Side-chain replacements in a minibinder against a Campylobacter MobA-like protein

The target was the MobA-like NTP transferase domain-containing protein from Campylobacter.

Target sequence: MSNAIIMAAGLGSRLKEYTKTTHKSLFLVDNVPNLERTIRYLNEIGIDEIHIVIGYLSEQFLYLKDKYKNINLIFNSDFATKNNAYSFKLAIDYFSDSFIIDADVVLLKNIFSLETRSTYYTTLRRKTQKAEWIVCADEKDRVFDIKICTDEKPSLLGISYFTKEDAKIIKDEIYNLDDDYFLDSKLYYDNVIAKLIDKISIYSKFIDPNYVCELDDIKDIDELKEKLNGKFSRN

Starting binder sequence: MSGLVVSIRDVRDDDLPEYVRRIRVRARLDDADEETLREVLEIFTMVLAWALSRYDVLSVEGRVERSEEGYIDFIMDIYVRERR

Backbone model:
């Protein structure tokens, strides 16, 4: 019954990238396109209804419908002018008992589990000069605040899960957003959820930073190779 | 800002034989201006060409619908089966 919504529109929204550039979500990580790695992990836990929101690169994604069952591709022609929250709104009818997954997260191990409550997956990032979405949770892991700052504390990984009940509250808020909200490049769907933190029950789930990295850093690719080559020897 | 949204998904139907897939391409428009219609044509053609290159295409059905909200939906259903 759970599904997944994968947010890939931001990775292909630039005009320079649509001519001859492979979409970043399809870059090979250890000889597997990264998006397929995520799809396979979801399939392993029984999630095969997958909705992928893309900006511009529909042809590059079409082969996924041949290779994996129950893929829905949602193409946003306004990817260059409307923000991440708008892209999420295009998938909103499918948002019920759903994972929401950023396409640029690289999973070195299957860290998905079937969730029964709304969950923010978090990790600890080393050496960041940019602000991160720090997840503030109490001693029972209930999230009570999200802070955008440079502290070295657990921050949003880019994977979350929302129950049908919490998703309804989030959907109602998104439907009530002014159109100007979607034109502000600094706003994300995450901002909408952060405003609702007191009205829904989200729990944090910490993911060992050795199991994840991001695509945007060439150094992350080198770290990935080390993790894949050296970390599975028997003790 | 065209307002064009295209989705490409499998639509299951109890009446379809198990070996047949229905791939639905839906283009939802705010306004059917010439530039938007050109984009719809290009995308529909691209998806159909892909389906023809990959599958046995059994039939293609098209329709246009108006939603209660005033959107215009162009829908192309491509019925396919695996090649032998």
């Amino acid at each position: 019954m759970s599904n997944a919504i994968i947010m890939a529109a931001g990775l292909g929204s630039r005009l320079k990238e649509y001519t001859k550039t492979t979409h970043k979500s399809l870059f090979l990580v250890d000889n597997v396109p990264n998006l397929e790695r995520t799809i396979r992990y979801l399939n392993e836990i029984g999630i095969d209804e997958i909705h992928i929101v893309i900006g511009y690169l529909s042809e590059q994604f079409l082969y996924l419908k041949d290779k994996y069952k129950n893929i829905n591709l949602i193409f946003n022609s306004d990817f260059a002018t409307k923000n991440n929250a708008y892209s999420f709104k295009l998938a909103i009818d499918y948002f019920s008992d759903s994972f929401i997954i950023d396409a640029d997260v690289v999973l070195l191990k299957n860290i998905f589990s079937l969730e029964t409550r709304s969950t923010y997956y978090t990790t600890l990032r080393r050496k960041t000069q940019k602000a991160e979405w720090i997840v503030c949770a109490d001693e029972k892991d209930r999230v009570f605040d999200i802070k955008i700052c440079t502290d070295e504390k657990p921050s949003l990984l880019g994977i979350s899960y929302f129950t049908k009940e919490d998703a309804k509250i989030i959907k109602d808020e998104i439907y009530n957003l002014d159109d100007d909200y979607f034109l502000d490049s600094k706003l994300y769907y995450d901002n909408v959820i952060a405003k609702l933190i007191d009205k829904i029950s989200i729990y944090s789930k910490f993911i060992d930073p050795n199991y994840v990295c991001e695509l945007d850093d060439i150094k992350d690719i080198d770290e990935l190779k080390e993790k894949l080559n050296g970390k599975f020897s028997r003790n | 800002m065209s307002g064009l949204v295209v989705s490409i998904r499998d639509v299951r139907d109890d009446d379809l034989p198990e070996y047949v897939r229905r791939i639905r391409v839906r283009a939802r428009l705010d306004d059917a201006d010439e530039e938007t219609l050109r984009e719809v044509l290009e995308i529909f053609t691209m998806v159909l060409a892909w389906a023809l290159s990959r599958y046995d295409v059994l039939s293609v059905e098209g329709r246009v619908e108006r939603s209660e909200e005033g959107y215009i939906d162009f829908i192309m259903d491509i019925y396919v089966r695996e090649r032998r």

All structures and binding outcomes described here were predicted by computation, and none came from an assay.

Step 1. With the replacement of Ser59 to Lys in place, the binder was predicted to bind the target about as well as before. Position 59, on the binder's third strand, made no lasting contact with the target as either serine or lysine, so the added positive charge presumably had nothing to act on. The starting design remained the parent sequence, the best so far and the basis for the next step.

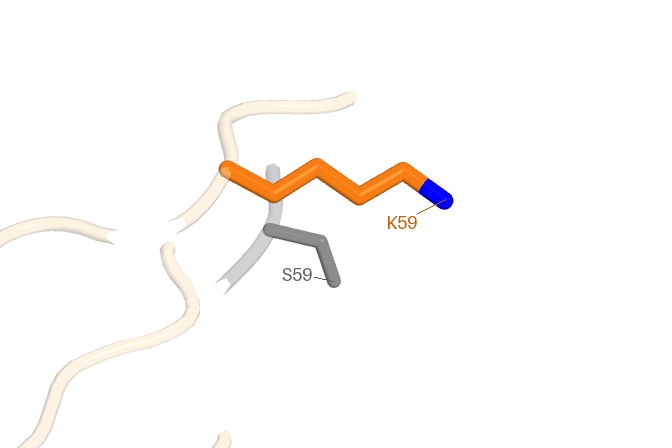
Binder Ser59 to Lys, with the old side chain gray and the new one orange; target residues, blue in close-ups, are too distant to appear here. Throughout, dashed lines are the polar contacts of just the one model drawn; some don't hold up in repeat predictions, and the text doesn't count them.

Step 2. The predicted effect of Ile43 to Phe together with Arg54 to His was negative. Both positions lay on the binder's first helix, where Ile43 had rested against target Phe75 and Arg54 had formed a salt bridge with target Asp66. The variant could not be placed reliably on the target. Phenylalanine may have crowded the aromatic ring opposite, and the shorter, mostly neutral histidine would be a poor partner for aspartate, but the two effects were not separated. Neither replacement was kept.

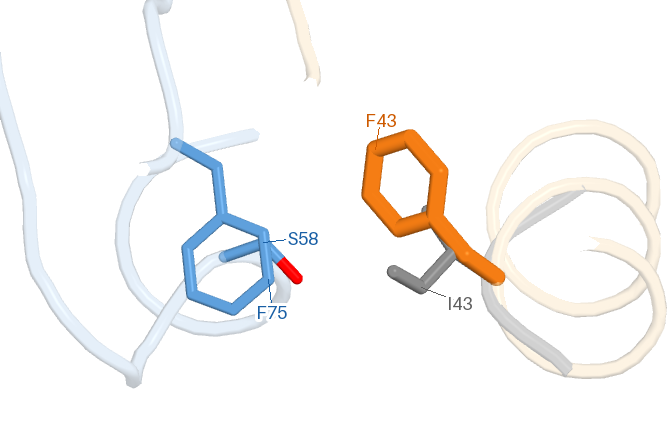
Binder Ile43 to Phe, with the variant laid onto the earlier design's pose beside target Ser58 and Phe75.

Step 3. When the binder underwent Ser7 to Thr and Ile8 to Leu, its complex was predicted to form more readily. These residues lay on the binder's first strand, which paired through backbone hydrogen bonds with a target strand. Ser7 had only grazed target Asn72, Leu73 and Ile74, whereas Thr7 settled against Ile74. Leu8 preserved the backbone hydrogen bond to target Leu73 and the packing with Lys65 and Leu73, and also reached Phe75. Elsewhere, binder Met46 gained contact with target Phe75, and binder Glu39 took over from Leu4 as the hydrogen-bond partner of target Ser77, coming near the like-charged Asp78. Threonine's extra methyl group and leucine's different branching probably improved the nonpolar fit, although neither could be credited alone. Both entered the parent sequence.

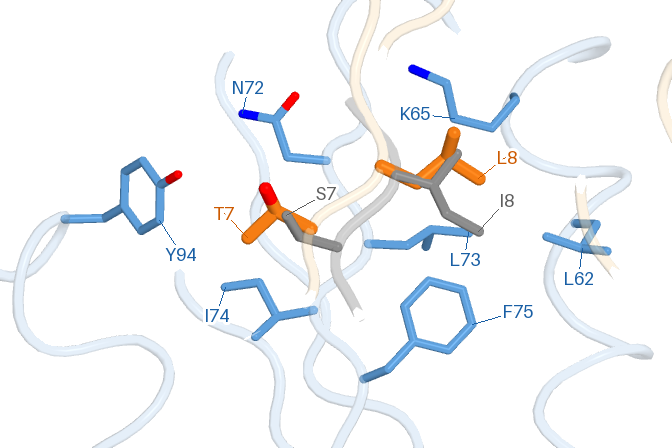
Binder Ser7 to Thr and Ile8 to Leu, with target Leu62, Lys65, Asn72, Leu73, Ile74, Phe75 and Tyr94.

Step 4. By the model's reckoning, the Arg21 to Lys variant was a stronger binder than the parent sequence. Arg21, on the binder's second strand, had donated a hydrogen bond to the backbone of target Lys65 while lying near that residue's positive charge. Lys21 lost the bond and still faced the like charge, so its own contacts did not explain the gain. However, binder Asp10 and Ile23 now lay against target Lys65, and binder Trp50 against target Asp66. Removing the broad guanidinium group may have let these neighbours close in. Lys21 was carried forward.

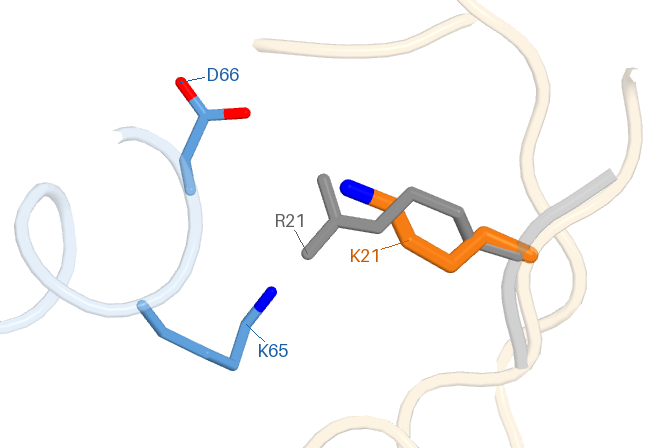
Binder Arg21 to Lys, with target Lys65 and Asp66.

Step 5. Ile43 to Trp was tried, and modelled binding dropped sharply. Binder Ile43 had made a nonpolar contact with target Phe75, and with tryptophan no dependable arrangement of the complex emerged. The indole ring was probably too bulky for the space between the binder helix and the target, a reading consistent with the phenylalanine variant of step 2. Ile43 stayed.

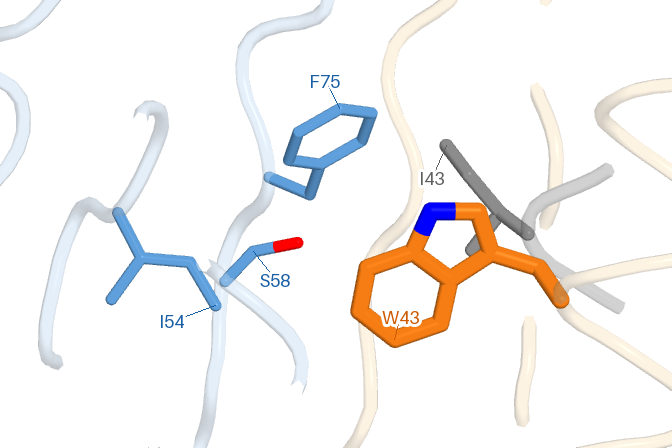
Binder Ile43 to Trp, with target Ile54, Ser58 and Phe75.

Step 6. With Thr7 to Trp in place, the binder was predicted to bind far worse. Trp7 retained the contact with target Ile74 and extended to Tyr94, while binder Met46 gained contact with target Leu62. At the same time, binder Asp10 and Ile23 lost their packing against target Lys65, and binder Lys21 no longer lay near it. Accommodating the large ring may have shifted the binder, buying new contacts at the expense of more useful ones. The parent sequence was unchanged.

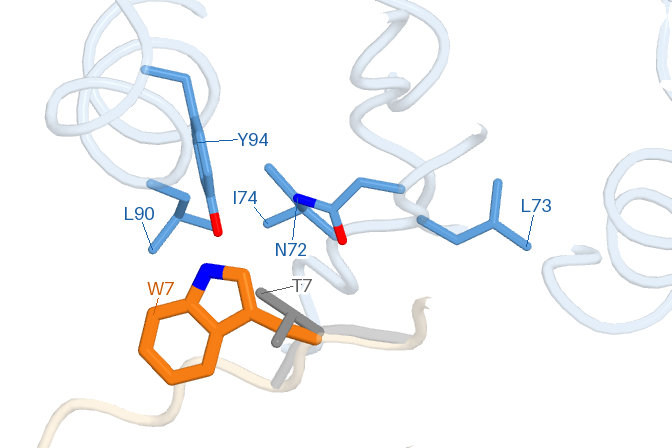
Binder Thr7 to Trp, with target Asn72, Leu73, Ile74, Leu90 and Tyr94.

Step 7. The computed effect of Met46 to Ile with Glu82 to Arg was strongly negative. Met46, on the binder's first helix, had lain against target Glu59 and Phe75, and Glu82, in a binder loop, had been near the like-charged target Asp66. The variant's position on the target was uncertain. The charge reversal might have been expected to help, which cast suspicion on exchanging a long, flexible methionine for a shorter, branched residue, but neither replacement was tested alone. Both were discarded.

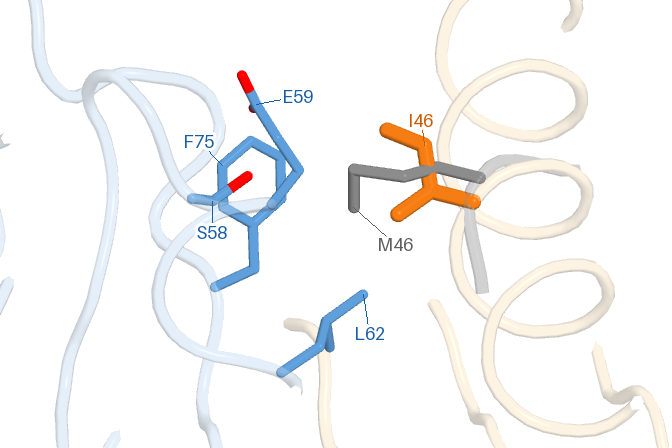
Binder Met46 to Ile, with target Ser58, Glu59, Leu62 and Phe75.

Step 8. When the binder underwent Arg9 to Leu and Met46 to Trp, the complex was expected to form much less readily. Binder Arg9 had leaned on target Asn72, and binder Met46 on target Glu59 and Phe75. No trustworthy contacts could be assigned to their successors. Together with step 7, this suggested that position 46 suited a slender, adaptable chain, although losing Arg9 could also have contributed. The parent sequence stood.

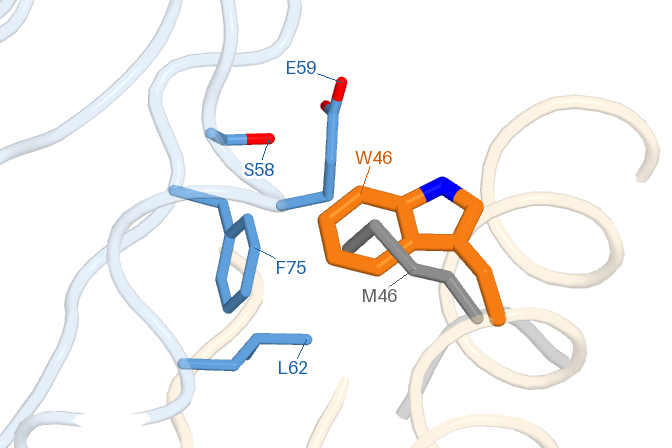
Binder Met46 to Trp, with target Ser58, Glu59, Leu62 and Phe75.

Step 9. By the model's reckoning, the Ile23 to Leu variant was a weaker binder than the parent sequence. Ile23, on the binder's second strand, had touched target Lys65, whereas Leu23 found no consistent partner. Binder Asp10 also lost its packing with target Lys65, binder Lys21 was no longer near that lysine, and binder Trp50 parted from target Asp66. Since leucine and isoleucine are isomers, shape was the likely cause: branching at the beta carbon suits a strand and may have put the side chain where the target could meet it. Ile23 was retained.

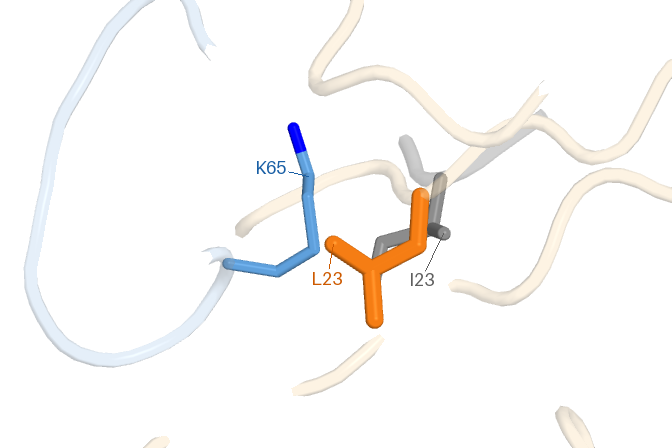
Binder Ile23 to Leu, with target Lys65.

Step 10. Thr7 to Leu was tried, and predicted binding fell steeply. Binder Thr7 had fitted against target Ile74, but the leucine variant adopted no well-defined binding position. Greater hydrophobicity was evidently not enough, even opposite a nonpolar residue. With the tryptophan of step 6, the result pointed to a preference for a small, strand-favoring side chain. Thr7 stayed.

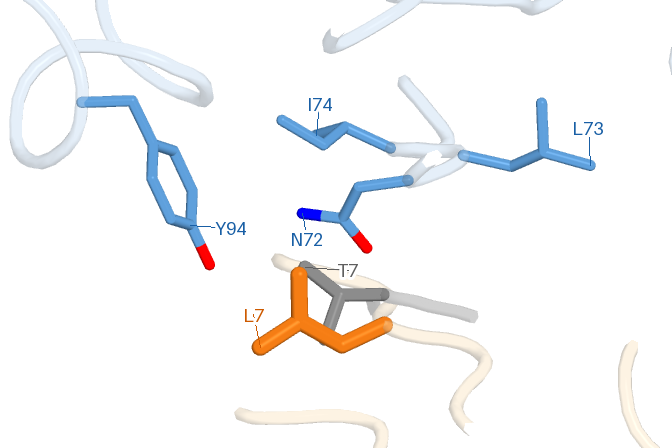
Binder Thr7 to Leu, with target Asn72, Leu73, Ile74 and Tyr94.

Step 11. With Leu8 to Tyr in place, the binder was computed to bind far worse. Binder Leu8 had sat among target Lys65, Leu73 and Phe75 while its backbone paired with Leu73. The tyrosine complex could not be modelled with any assurance. A site that accepted isoleucine and leucine probably lacked room for a long, rigid ring, or a partner for its hydroxyl group. The replacement was dropped.

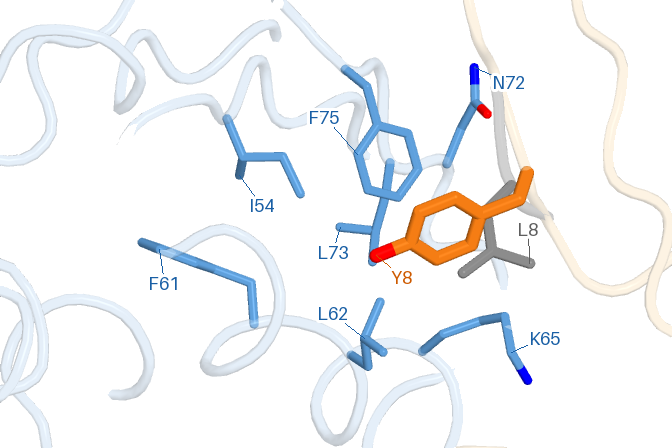
Binder Leu8 to Tyr, with the variant laid onto the earlier design's pose among target Ile54, Phe61, Leu62, Lys65, Asn72, Leu73 and Phe75.

Step 12. The predicted effect of Arg54 to Phe on binding was strongly negative. The salt bridge from binder Arg54 to target Asp66 gave way to glancing contact between the phenyl ring and target Tyr63 and Asp66. Binder Asp10 and Ile23 again lost their packing with target Lys65, and binder Lys21 its proximity. An uncharged ring apparently could not stand in for an ion pair that may also have steadied the neighbouring interface. Arg54 was kept.

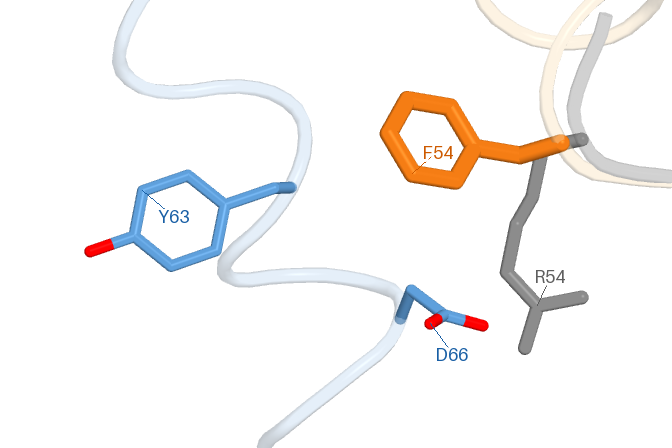
Binder Arg54 to Phe, with target Tyr63 and Asp66.

Step 13. When the binder underwent Ile43 to Val and Tyr55 to Phe, the complex was predicted to form much less readily. In the parent sequence, Ile43 met target Phe75, and Tyr55, in the loop after the helix, formed a hydrogen bond with target Asp66. The variant's placement was too uncertain to describe. Valine shortened the side chain facing the target ring, and phenylalanine removed the hydroxyl group suited to bonding with the carboxylate. Either loss, or both, could have been responsible, and neither replacement was adopted.

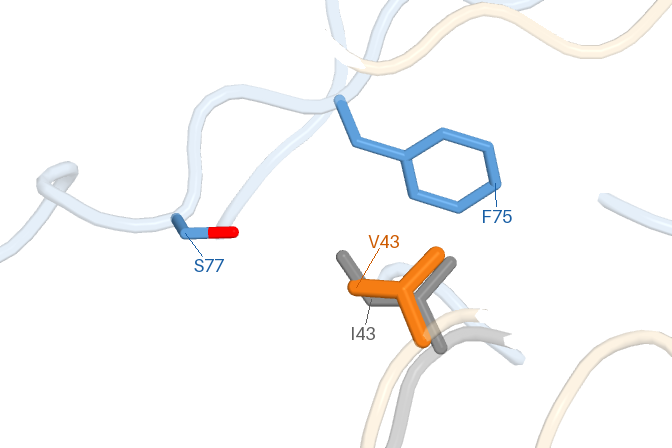
Binder Ile43 to Val, with target Phe75 and Ser77.

Step 14. By the model's reckoning, the Val6 to Ile variant was about as good a binder as the parent sequence. Both residues, on the binder's first strand, lay against target Phe75 and shared a backbone hydrogen bond with it. Each is beta-branched and nonpolar, and the extra carbon seemed to be tolerated without adding anything. Val6 remained.

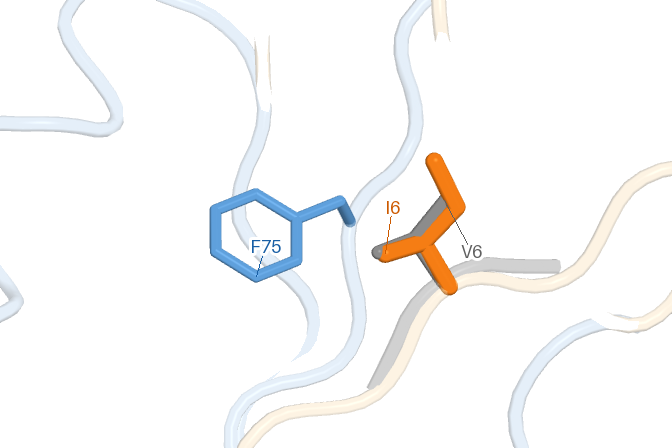
Binder Val6 to Ile, with target Phe75.

Step 15. Arg9 to Val was tried, and modelled binding dropped. The contact between binder Arg9 and target Asn72 disappeared, and Val9 instead made a backbone hydrogen bond to target Lys65. That lysine no longer rested against binder Asp10 and Ile23 or lay near Lys21. The new bond apparently did not repay the lost packing, and valine may have been too short to lie along the asparagine as arginine had. The parent sequence kept Arg9.

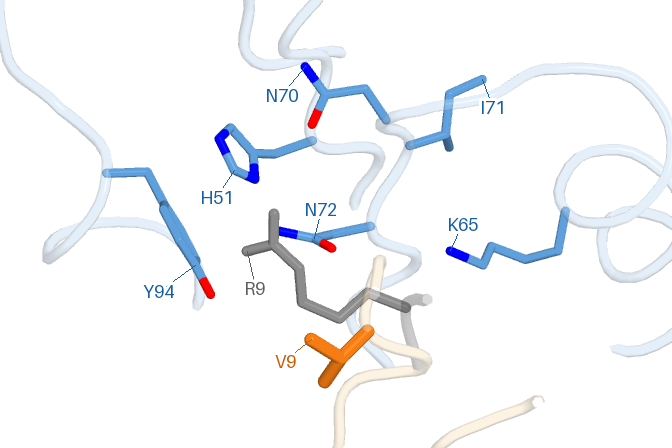
Binder Arg9 to Val, with target His51, Lys65, Asn70, Ile71, Asn72 and Tyr94.

Step 16. With Glu39 to Lys in place, the binder was predicted to bind the target better. Glu39, on the binder's first helix, had formed a hydrogen bond with target Ser77 at the price of approaching the negative Asp78. Lys39 lay against target Ser77 and formed a salt bridge with Asp78. Turning a repulsion into an attraction most likely outweighed the lost hydrogen bond. Lys39 joined the parent sequence.

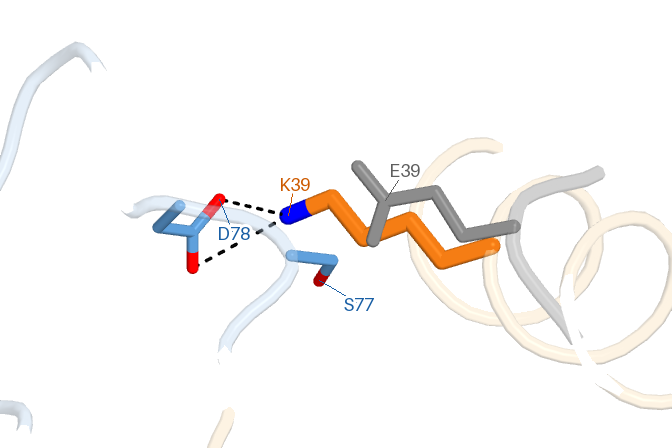
Binder Glu39 to Lys, with target Ser77 and Asp78.

Step 17. The computed effect of Ile23 to Leu, now made alongside Lys39, was negative. As in step 9, Leu23 did not maintain the isoleucine's contact with target Lys65, and binder Asp10 lost its packing there. Binder Lys21, which in this parent sequence formed a salt bridge with target Asp66, lost both that bridge and its nearness to Lys65. The recurrence supported the idea that Ile23 helped to organize this patch, and it was retained.

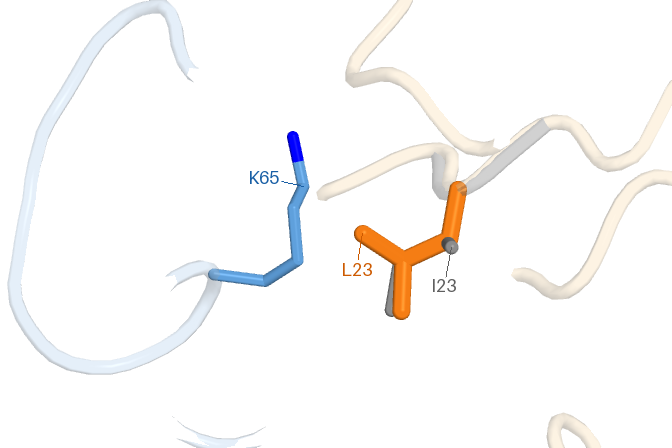
Binder Ile23 to Leu, beside target Lys65.

Step 18. When the binder underwent Lys21 to Arg and Val80 to Ile, its complex was expected to form less readily. Arg21 recovered the hydrogen bond to the backbone of target Lys65 but gave up the salt bridge with Asp66, and binder Asp10 and Ile23 lost their packing against the target lysine. Position 80, on the binder's fourth strand, had no persistent target contact in either form. The result mirrored step 4 and so implicated arginine, although an indirect effect of Ile80 was not excluded. Neither replacement was carried forward.

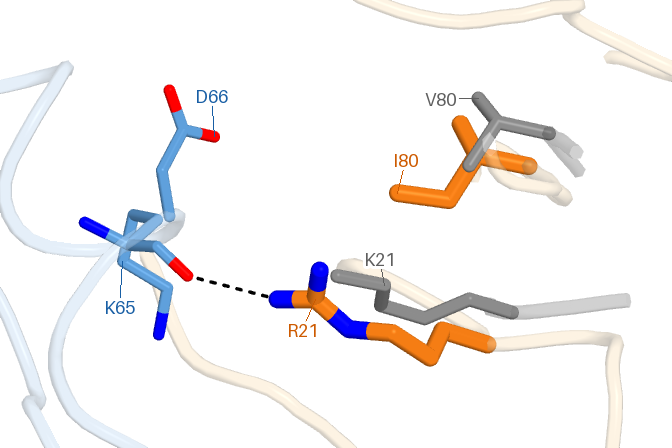
Binder Lys21 to Arg and Val80 to Ile, with target Lys65 and Asp66.

The best design overall was that of step 16, which carried Ser7 to Thr, Ile8 to Leu, Arg21 to Lys and Glu39 to Lys. It was predicted to bind far better than the starting design, and its interface was modelled with confidence.

Final binder sequence: MSGLVVTLRDVRDDDLPEYVKRIRVRARLDDADEETLRKVLEIFTMVLAWALSRYDVLSVEGRVERSEEGYIDFIMDIYVRERR

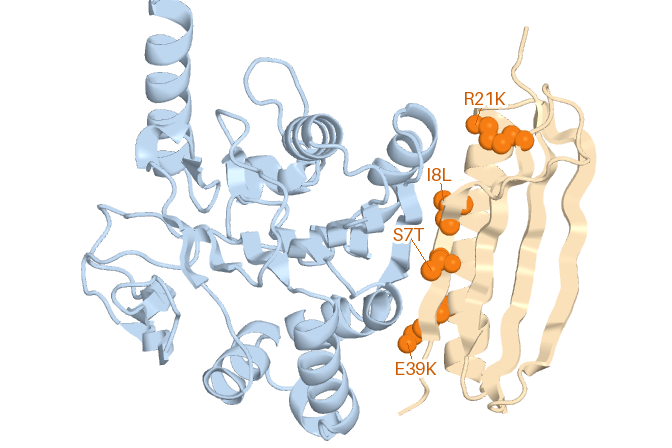
The whole final complex, with the target pale blue, the binder pale orange and the side chains that differ from the start as orange spheres.

For this target, the predictions favored a binder strand whose backbone paired with target Leu73 and Phe75 and whose nonpolar contacts came from modest side chains: Val or Ile at binder position 6, Thr at 7 and Leu at 8. The long Arg9 lay against target Asn72, while binder Ile43 and Met46 covered target Phe75 from the helix. Binder Trp50 met target Leu62 and Lys65, and binder Met1 reached target Lys82 and Asp179, though neither position was varied.

Around this centre, the predictions favored complementing the target's charges. Target Lys65 was held by a salt bridge from binder Asp10 and by the beta-branched Ile23. Target Asp66 paired with binder Lys21 and Arg54 and formed a hydrogen bond with Tyr55, and target Asp78 paired with binder Lys39.

The predictions disfavored large side chains at binder position 7, aromatic rings at 8 and 43, Val at 9, Arg at 21, Leu at 23, a negative charge at 39 and loss of the positive charge at 54. Replacing Met46, shortening Ile43 and removing the hydroxyl of Tyr55 also appeared risky, although each was tried only alongside another replacement. Several variants with weaker predicted binding shared a loss of packing around target Lys65, even when they gained a new contact.